Researcher: The target is the bacterial ribonuclease VapC: MILLDTNVLSALMRDTPDPAVVEWLDNQPAESIWTTSVTVFEIRIGIELLTPSRRRKRLDEIFSQLLDEDLDGRVQSFDLTAALAAGTIAATQQRIGRAVEIRDVQIAGIAASRHATLATRNTRHFDESGVDLVNPWD

The starting binder is this nanobody: QLQLVESGGGLVQAGGSMRLSCAASGSIENKAMGWHRQAPGKQRELVAAIFNEATNYDDSVKGRFTISRDNTKNTVYLQMNSLKVEDTAVYYCARLKIITFGALYWGQGTQVTVSS

Predicted structure:
């Protein structure tokens, strides 16, 4: 199981999807590719904040197609087991003096509770979370 | 689901040219579209794909085939030049997944026959 972070999924929503991410995905089993409800939430906020426009409509349509058709509805929820894992990660980061970004910790909690790999451009945001990381751009 | 209707197939001499058209029953804007083909006794294979400004081609047709679209007419085109006998197949217009270009569905197809 591989979970796509917001920056990875957003890179696929460009007018020309990012070639590095597309090439990396071509080498993965399609059924292993998921995203999280936290990423869905983040992208939905970004679309809703746009003024009604052709660009907003395009992003909304592409996002729906990615979720329903490319990912086949494969979205992992921020459920009880993820929340418990996220709480542990957040507390550990606070004890070592790291800034806690709540959405990053929630995504890490989902990944930890599913024993999943997190695909992200910002691997340093997840350092010392104990989550397996991959950067599709490397 | 869009209805996809292919046209423009037929018989052509090797080295010749042909243009296929695919009329969609609704908007193709922001959708990945493409062409598959099925030669006798073979599986369907992706020939060309288009999504917004991005195009993708099978290696066997690169430099000879060009995919294009007209969103105002809800139409996808395949310009086929320097045709070879090996290009003989039924050509299907398809709605594609954005990332993998896997076919979601396709039309009835149009026969292209390249004679030597």
């Amino acid at each position: 199981m591989i979970l796509l972070d917001t920056n990875v999924l957003s890179a696929l929503m460009r007018d020309t999807p990012d070639p590095a991410v597309v090439e990396w995905l071509d080498n993965q089993p399609a059924e292993s590719i998921w995203t999280t409800s936290v990423t869905v939430f983040e992208i939905r906020i970004g679309i809703e904040l746009l003024t009604p426009s052709r660009r907003r409509k395009r992003l909304d349509e592409i996002f729906s197609q990615l979720l329903d058709e490319d990912l086949d509805g494969r979205v992992q929820s921020f459920d009880l087991t993820a929340a418990l894992a996220a709480g542990t990660i957040a507390a550990t980061q606070q004890r070592i003096g790291r800034a806690v970004e709540i959405r990053d910790v929630q995504i890490a909690g989902i990944a930890a509770s599913r024993h999943a790999t997190l695909a992200t451009r910002n691997t340093r945001h997840f350092d010392e979370s104990g989550v397996d990381l991959v950067n599709p751009w490397d | 689901q869009l209805q996809l209707v292919e046209s423009g197939g037929g018989l052509v001499q090797a080295g010749g040219s042909m243009r296929l058209s695919c009329a969609a029953s609704g908007s193709i804007e922001n959708k990945a579209m493409g062409w598959h083909r099925q030669a006798p006794g073979k599986q369907r294979e992706l020939v060309a794909a288009i999504f917004n400004e991005a195009t993708n081609y099978d290696d066997s047709v690169k430099g000879r085939f060009t995919i294009s679209r007209d969103n105002t007419k809800n139409t996808v085109y395949l310009q086929m030049n320097s045709l070879k006998v090996e290009d003989t197949a039924v050509y299907y217009c398809a709605r594609l997944k954005i990332i993998t270009f896997g076919a979601l569905y396709w039309g009835q197809g149009t026969q292209v026959t390249v004679s030597s």

Where do they meet?

Modeller: Mostly on the target's helices. In the nanobody's CDR3, Ile98 and Ile99 cover a hydrophobic patch of target Leu12, Leu25, Ile62 and Leu66, while binder Arg95 pairs with target Glu69. CDR1 meets target Arg54, Arg58, Glu61 and Gln65, and CDR2 reaches the target loop at Pro17. Numbering is sequential along each chain, with no antibody scheme. All structures and outcomes here are computed, not measured.

Researcher: What does the first step, L104G, do?

Modeller: Predicted affinity decreases sharply. Leu104 in CDR3 rests against target Glu69, and with glycine there is no reliable bound structure. Losing the side chain may remove support and loosen the loop.

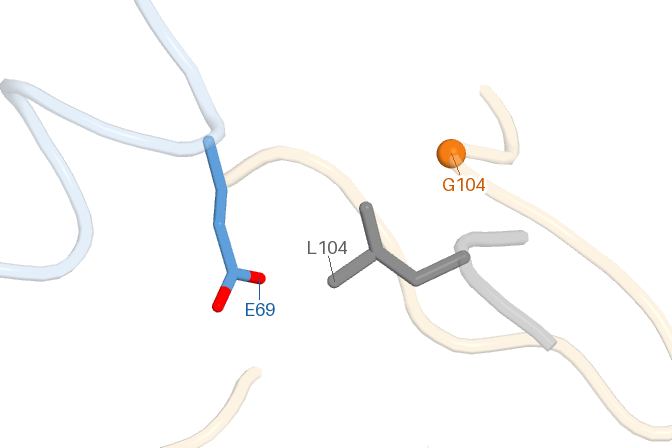
L104G beside target Glu69, with the old side chain gray, the new one orange and target residues blue. Only one of the repeated predictions is pictured each time, with dashes for its possible hydrogen bonds; a bond that most other predictions lack is treated as absent in the text.

Researcher: And F51Y, in CDR2?

Modeller: The calculation strongly disfavors it. Binder Phe51 touches target Pro17 and Ile62, whereas tyrosine keeps only Pro17. The added hydroxyl probably fits poorly on this nonpolar surface.

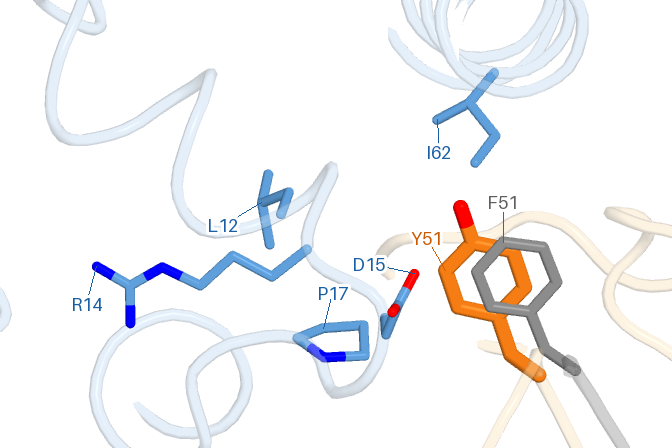
F51Y with target Leu12, Arg14, Asp15, Pro17 and Ile62.

Researcher: How does L104N fare?

Modeller: The calculation heavily disfavors it against the start. Leucine's contact with target Glu69 gives way to an uncertain binding arrangement. Asparagine is close to leucine in size, which suggests that nonpolar character matters here.

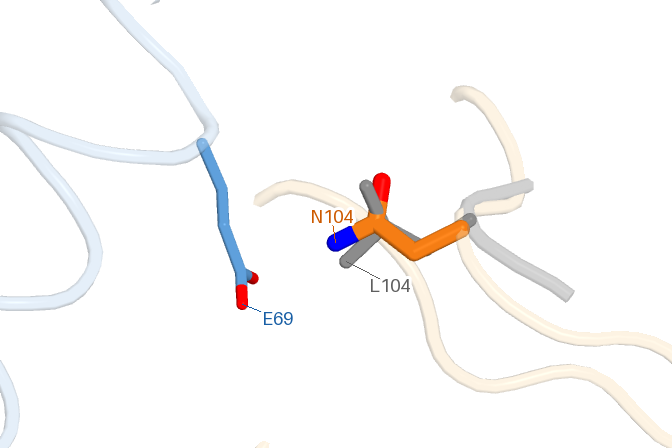
L104N next to target Glu69.

Researcher: What about R95T and I98K together?

Modeller: There is a large decrease in predicted affinity. In the start, binder Arg95 bonds to target Gln65 and Glu69, and binder Ile98 nestles against target Ile62, Gln65 and Leu66. The variant cannot be placed with confidence. Either the lost salt bridge or a charge in the hydrophobic patch could be responsible.

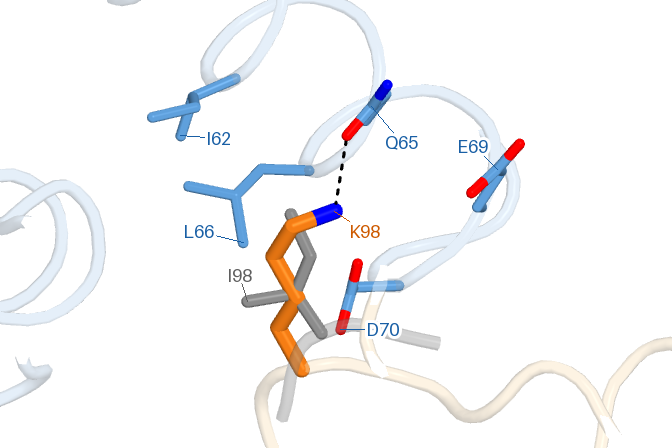
I98K among target Ile62, Gln65, Leu66, Glu69 and Asp70.

Researcher: And A54N with I98E?

Modeller: That pair is strongly disfavored by the calculation, so the start remains the best design so far. Ala54 in CDR2 only grazes target Thr16, and the new contacts are too uncertain to describe. Glutamate at binder position 98 would put a negative charge on the hydrophobic patch near target Asp70, a plausible cause, though neither mutation is isolated.

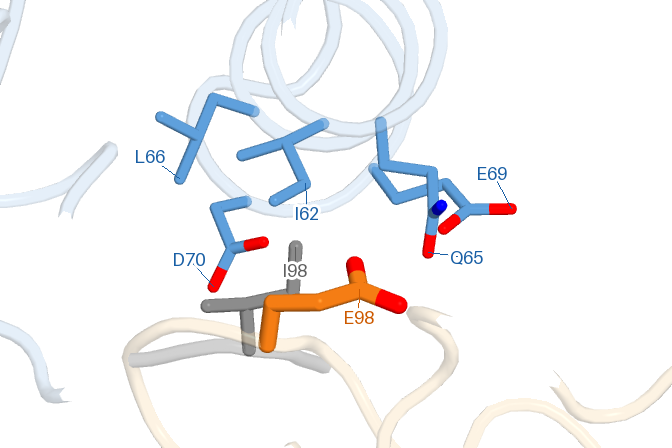
I98E laid onto the earlier design's pose, with target Ile62, Gln65, Leu66, Glu69 and Asp70.

Researcher: What happens with T100R, in CDR3?

Modeller: Predicted affinity increases, and the mutation is carried forward. Threonine hardly reaches target Asp70. Arginine lies against target Asp26 and hydrogen-bonds to the target backbone at Asp26 and Gln28, probably helped by its length and multiple donors. Elsewhere, binder Asn52 and Glu53 gain contact with target Asp15, while binder Ile98 loses its packing against target Gln65.

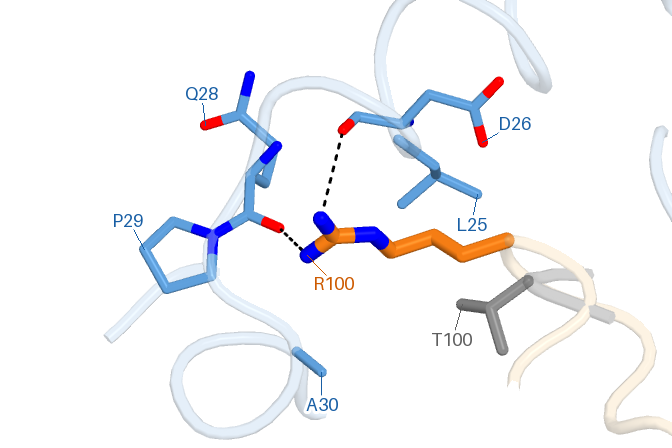
T100R with target Leu25, Asp26, Gln28, Pro29 and Ala30.

Researcher: From there, what does R100N do?

Modeller: The calculation disfavors it relative to arginine. Asparagine merely brushes target Leu25, Asp26 and Ala30, apparently too short to make the same hydrogen bonds. Binder Asn52 also loses its contact with target Asp15.

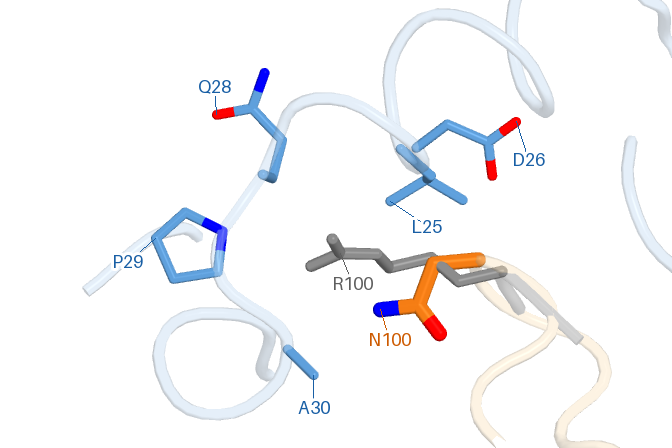
R100N with target Leu25, Asp26, Gln28, Pro29 and Ala30.

Researcher: How about L104Y?

Modeller: Predicted affinity decreases. Tyrosine rests on target Glu69 as leucine does, so that contact does not explain it. Binder Arg100 gains a hydrogen bond to the backbone of target Leu25, but binder Glu53 loses contacts with target Asp15 and Thr16, as does binder Lys97 with target Asp70. The larger side chain may shift the overall fit.

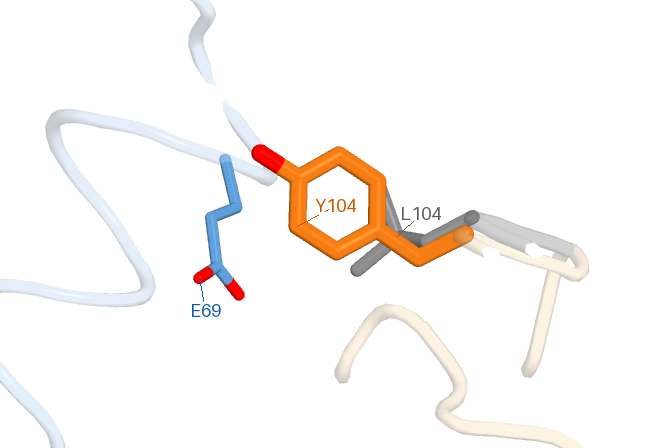
L104Y beside target Glu69.

Researcher: The next step combines N30F and F51T. What is the result?

Modeller: The calculation disfavors it. In CDR1, phenylalanine trades asparagine's hydrogen bond to target Glu61 for broader packing along target Arg54, Lys57, Arg58 and Glu61. Binder Thr51 gives up target Pro17 and Ile62 and only skims Asp15, and its CDR2 neighbours lose contacts with that loop. These losses may outweigh the gains in CDR1 and some in CDR3, but the two mutations cannot be separated.

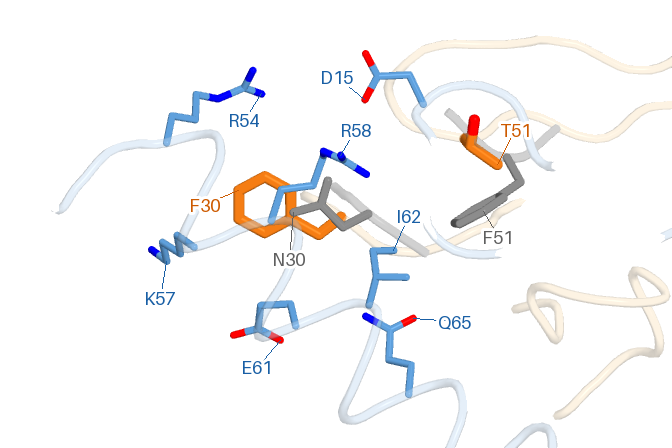
N30F and F51T with target Asp15, Arg54, Lys57, Arg58, Glu61, Ile62 and Gln65.

Researcher: What does R100G do?

Modeller: Predicted affinity decreases, so arginine stays. Glycine makes a backbone hydrogen bond to target Asp26 but cannot replace arginine's side-chain contacts, and binder Asn52 loses target Asp15. Reach again seems important.

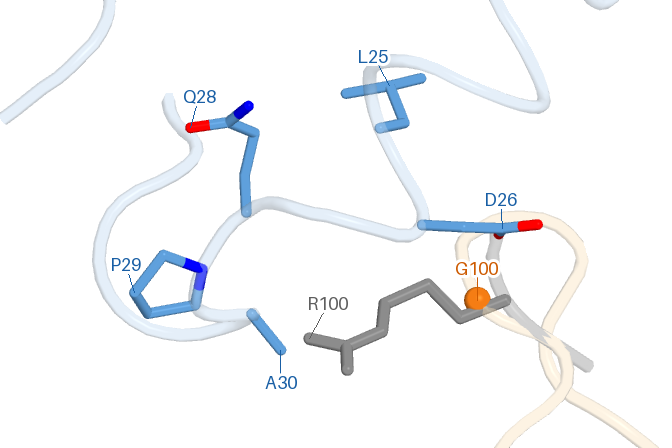
R100G with target Leu25, Asp26, Gln28, Pro29 and Ala30.

Researcher: And N52L with N56Y, both in CDR2?

Modeller: The pair is favored by the calculation and joins T100R in the best design so far. Binder Leu52 keeps asparagine's contact with target Asp15 and adds target Ile62, a suitable hydrophobic partner. Binder position 56 has no consistent target contact before or after. That makes leucine the likelier contributor, though no variant isolates it.

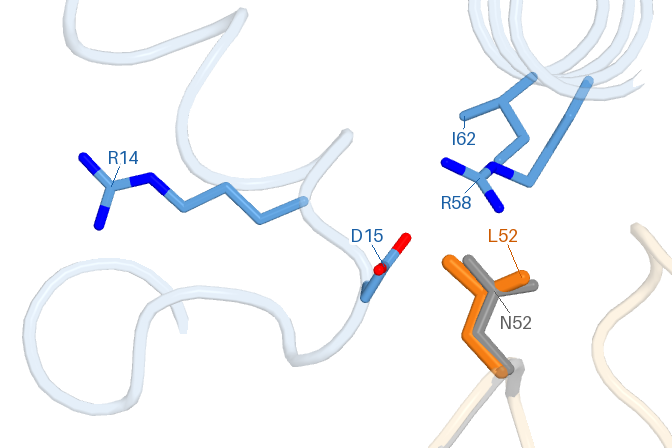
N52L with target Arg14, Asp15, Arg58 and Ile62.

Researcher: What is the effect of F101R?

Modeller: The calculation favors it, and it is kept. Phe101 in CDR3 has no stable partner on the target, while arginine forms a salt bridge with target Asp26, the probable source of the gain. Binder Leu52, Glu53 and Arg100 also pick up packing against target Pro17, Thr16 and Ala30, respectively.

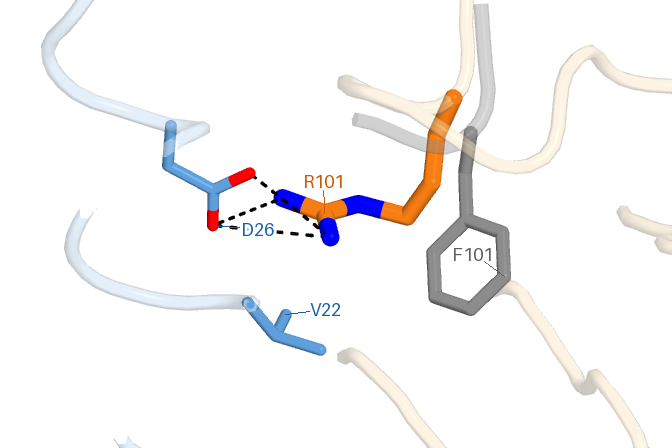
F101R with target Val22 and Asp26.

Researcher: And L52W?

Modeller: Predicted affinity decreases steeply. Leucine touches target Asp15, Pro17 and Ile62, whereas tryptophan lies against target Arg58 and Ile62. Binder Glu53 loses its hydrogen bonds to target Asp15 and Thr16, suggesting that the bulky ring displaces CDR2 from that loop.

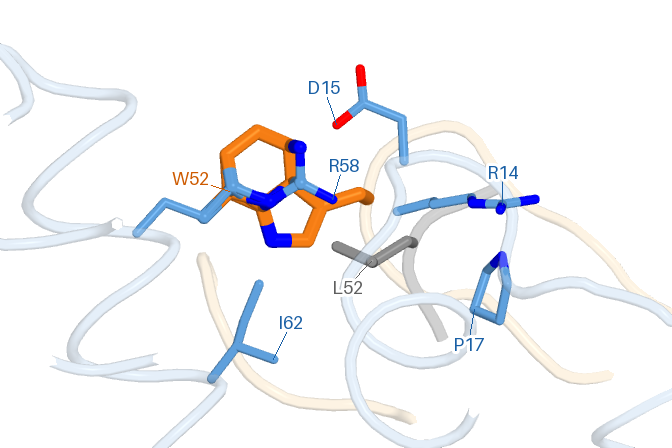
L52W with target Arg14, Asp15, Pro17, Arg58 and Ile62.

Researcher: How does I98F compare?

Modeller: It is strongly disfavored by the calculation. Isoleucine sits against target Leu66 with its backbone bonded to target Asp70, and phenylalanine yields no dependable complex. Hydrophobicity alone appears insufficient, and shape probably matters too.

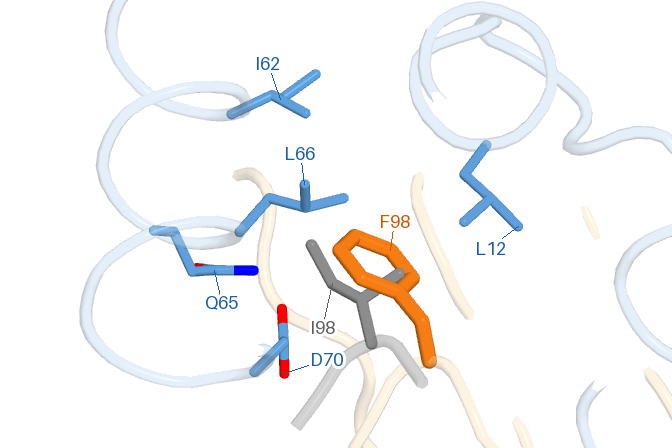
I98F with target Leu12, Ile62, Gln65, Leu66 and Asp70.

Researcher: What about F51M with L104K?

Modeller: Together they greatly decrease predicted affinity. Binder Met51 keeps target Ile62 but loses Pro17, and binder Lys104 finds no steady partner, despite the opposite charge of target Glu69. Binder Leu52 and Glu53 also lose contacts with the target loop. Either mutation could contribute.

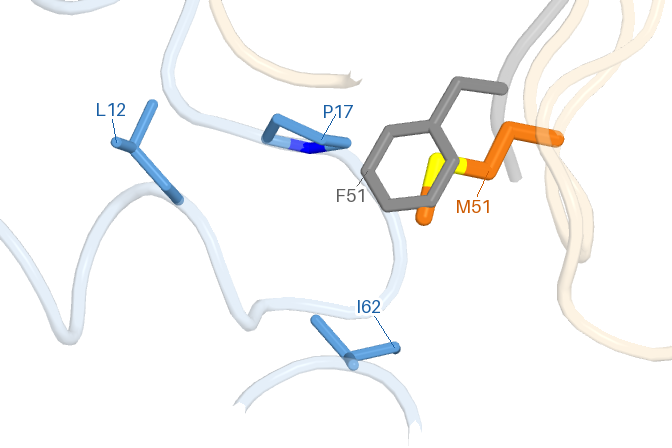
F51M with target Leu12, Pro17 and Ile62.

Researcher: Which design ranks best overall?

Modeller: The one carrying N52L, N56Y, T100R and F101R, which the calculation strongly favors over the start and which has a confidently predicted interface: QLQLVESGGGLVQAGGSMRLSCAASGSIENKAMGWHRQAPGKQRELVAAIFLEATYYDDSVKGRFTISRDNTKNTVYLQMNSLKVEDTAVYYCARLKIIRRGALYWGQGTQVTVSS

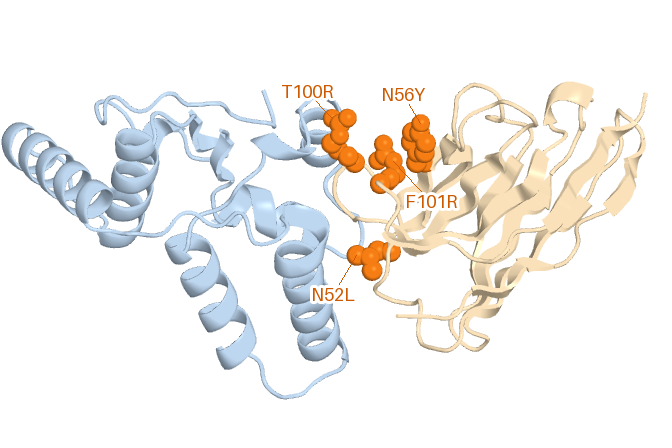
The final complex, with the target pale blue, the binder pale orange and side chains that differ from the start as orange spheres.

Researcher: So what does this target want from a binder?

Modeller: The predictions favor an aliphatic core, with binder Ile98 and Ile99 on the hydrophobic patch and their backbones bonded to target Asp70. Binder Arg95 and Leu104 meet target Glu69, and binder Glu29 and Asn30 make polar contacts along the helix, although positions 29 and 99 are never varied. In CDR2 the predictions favor Phe51 and a medium-sized nonpolar residue at 52, against target Pro17 and Ile62, with binder Glu53 bonded to the adjacent target loop. At binder positions 100 and 101 they favor arginines reaching target Asp26 and the nearby backbone. In the binder, they disfavor tyrosine at 51, tryptophan at 52, short residues at 100, glycine, asparagine or tyrosine at 104, and phenylalanine or, probably, any charge at 98.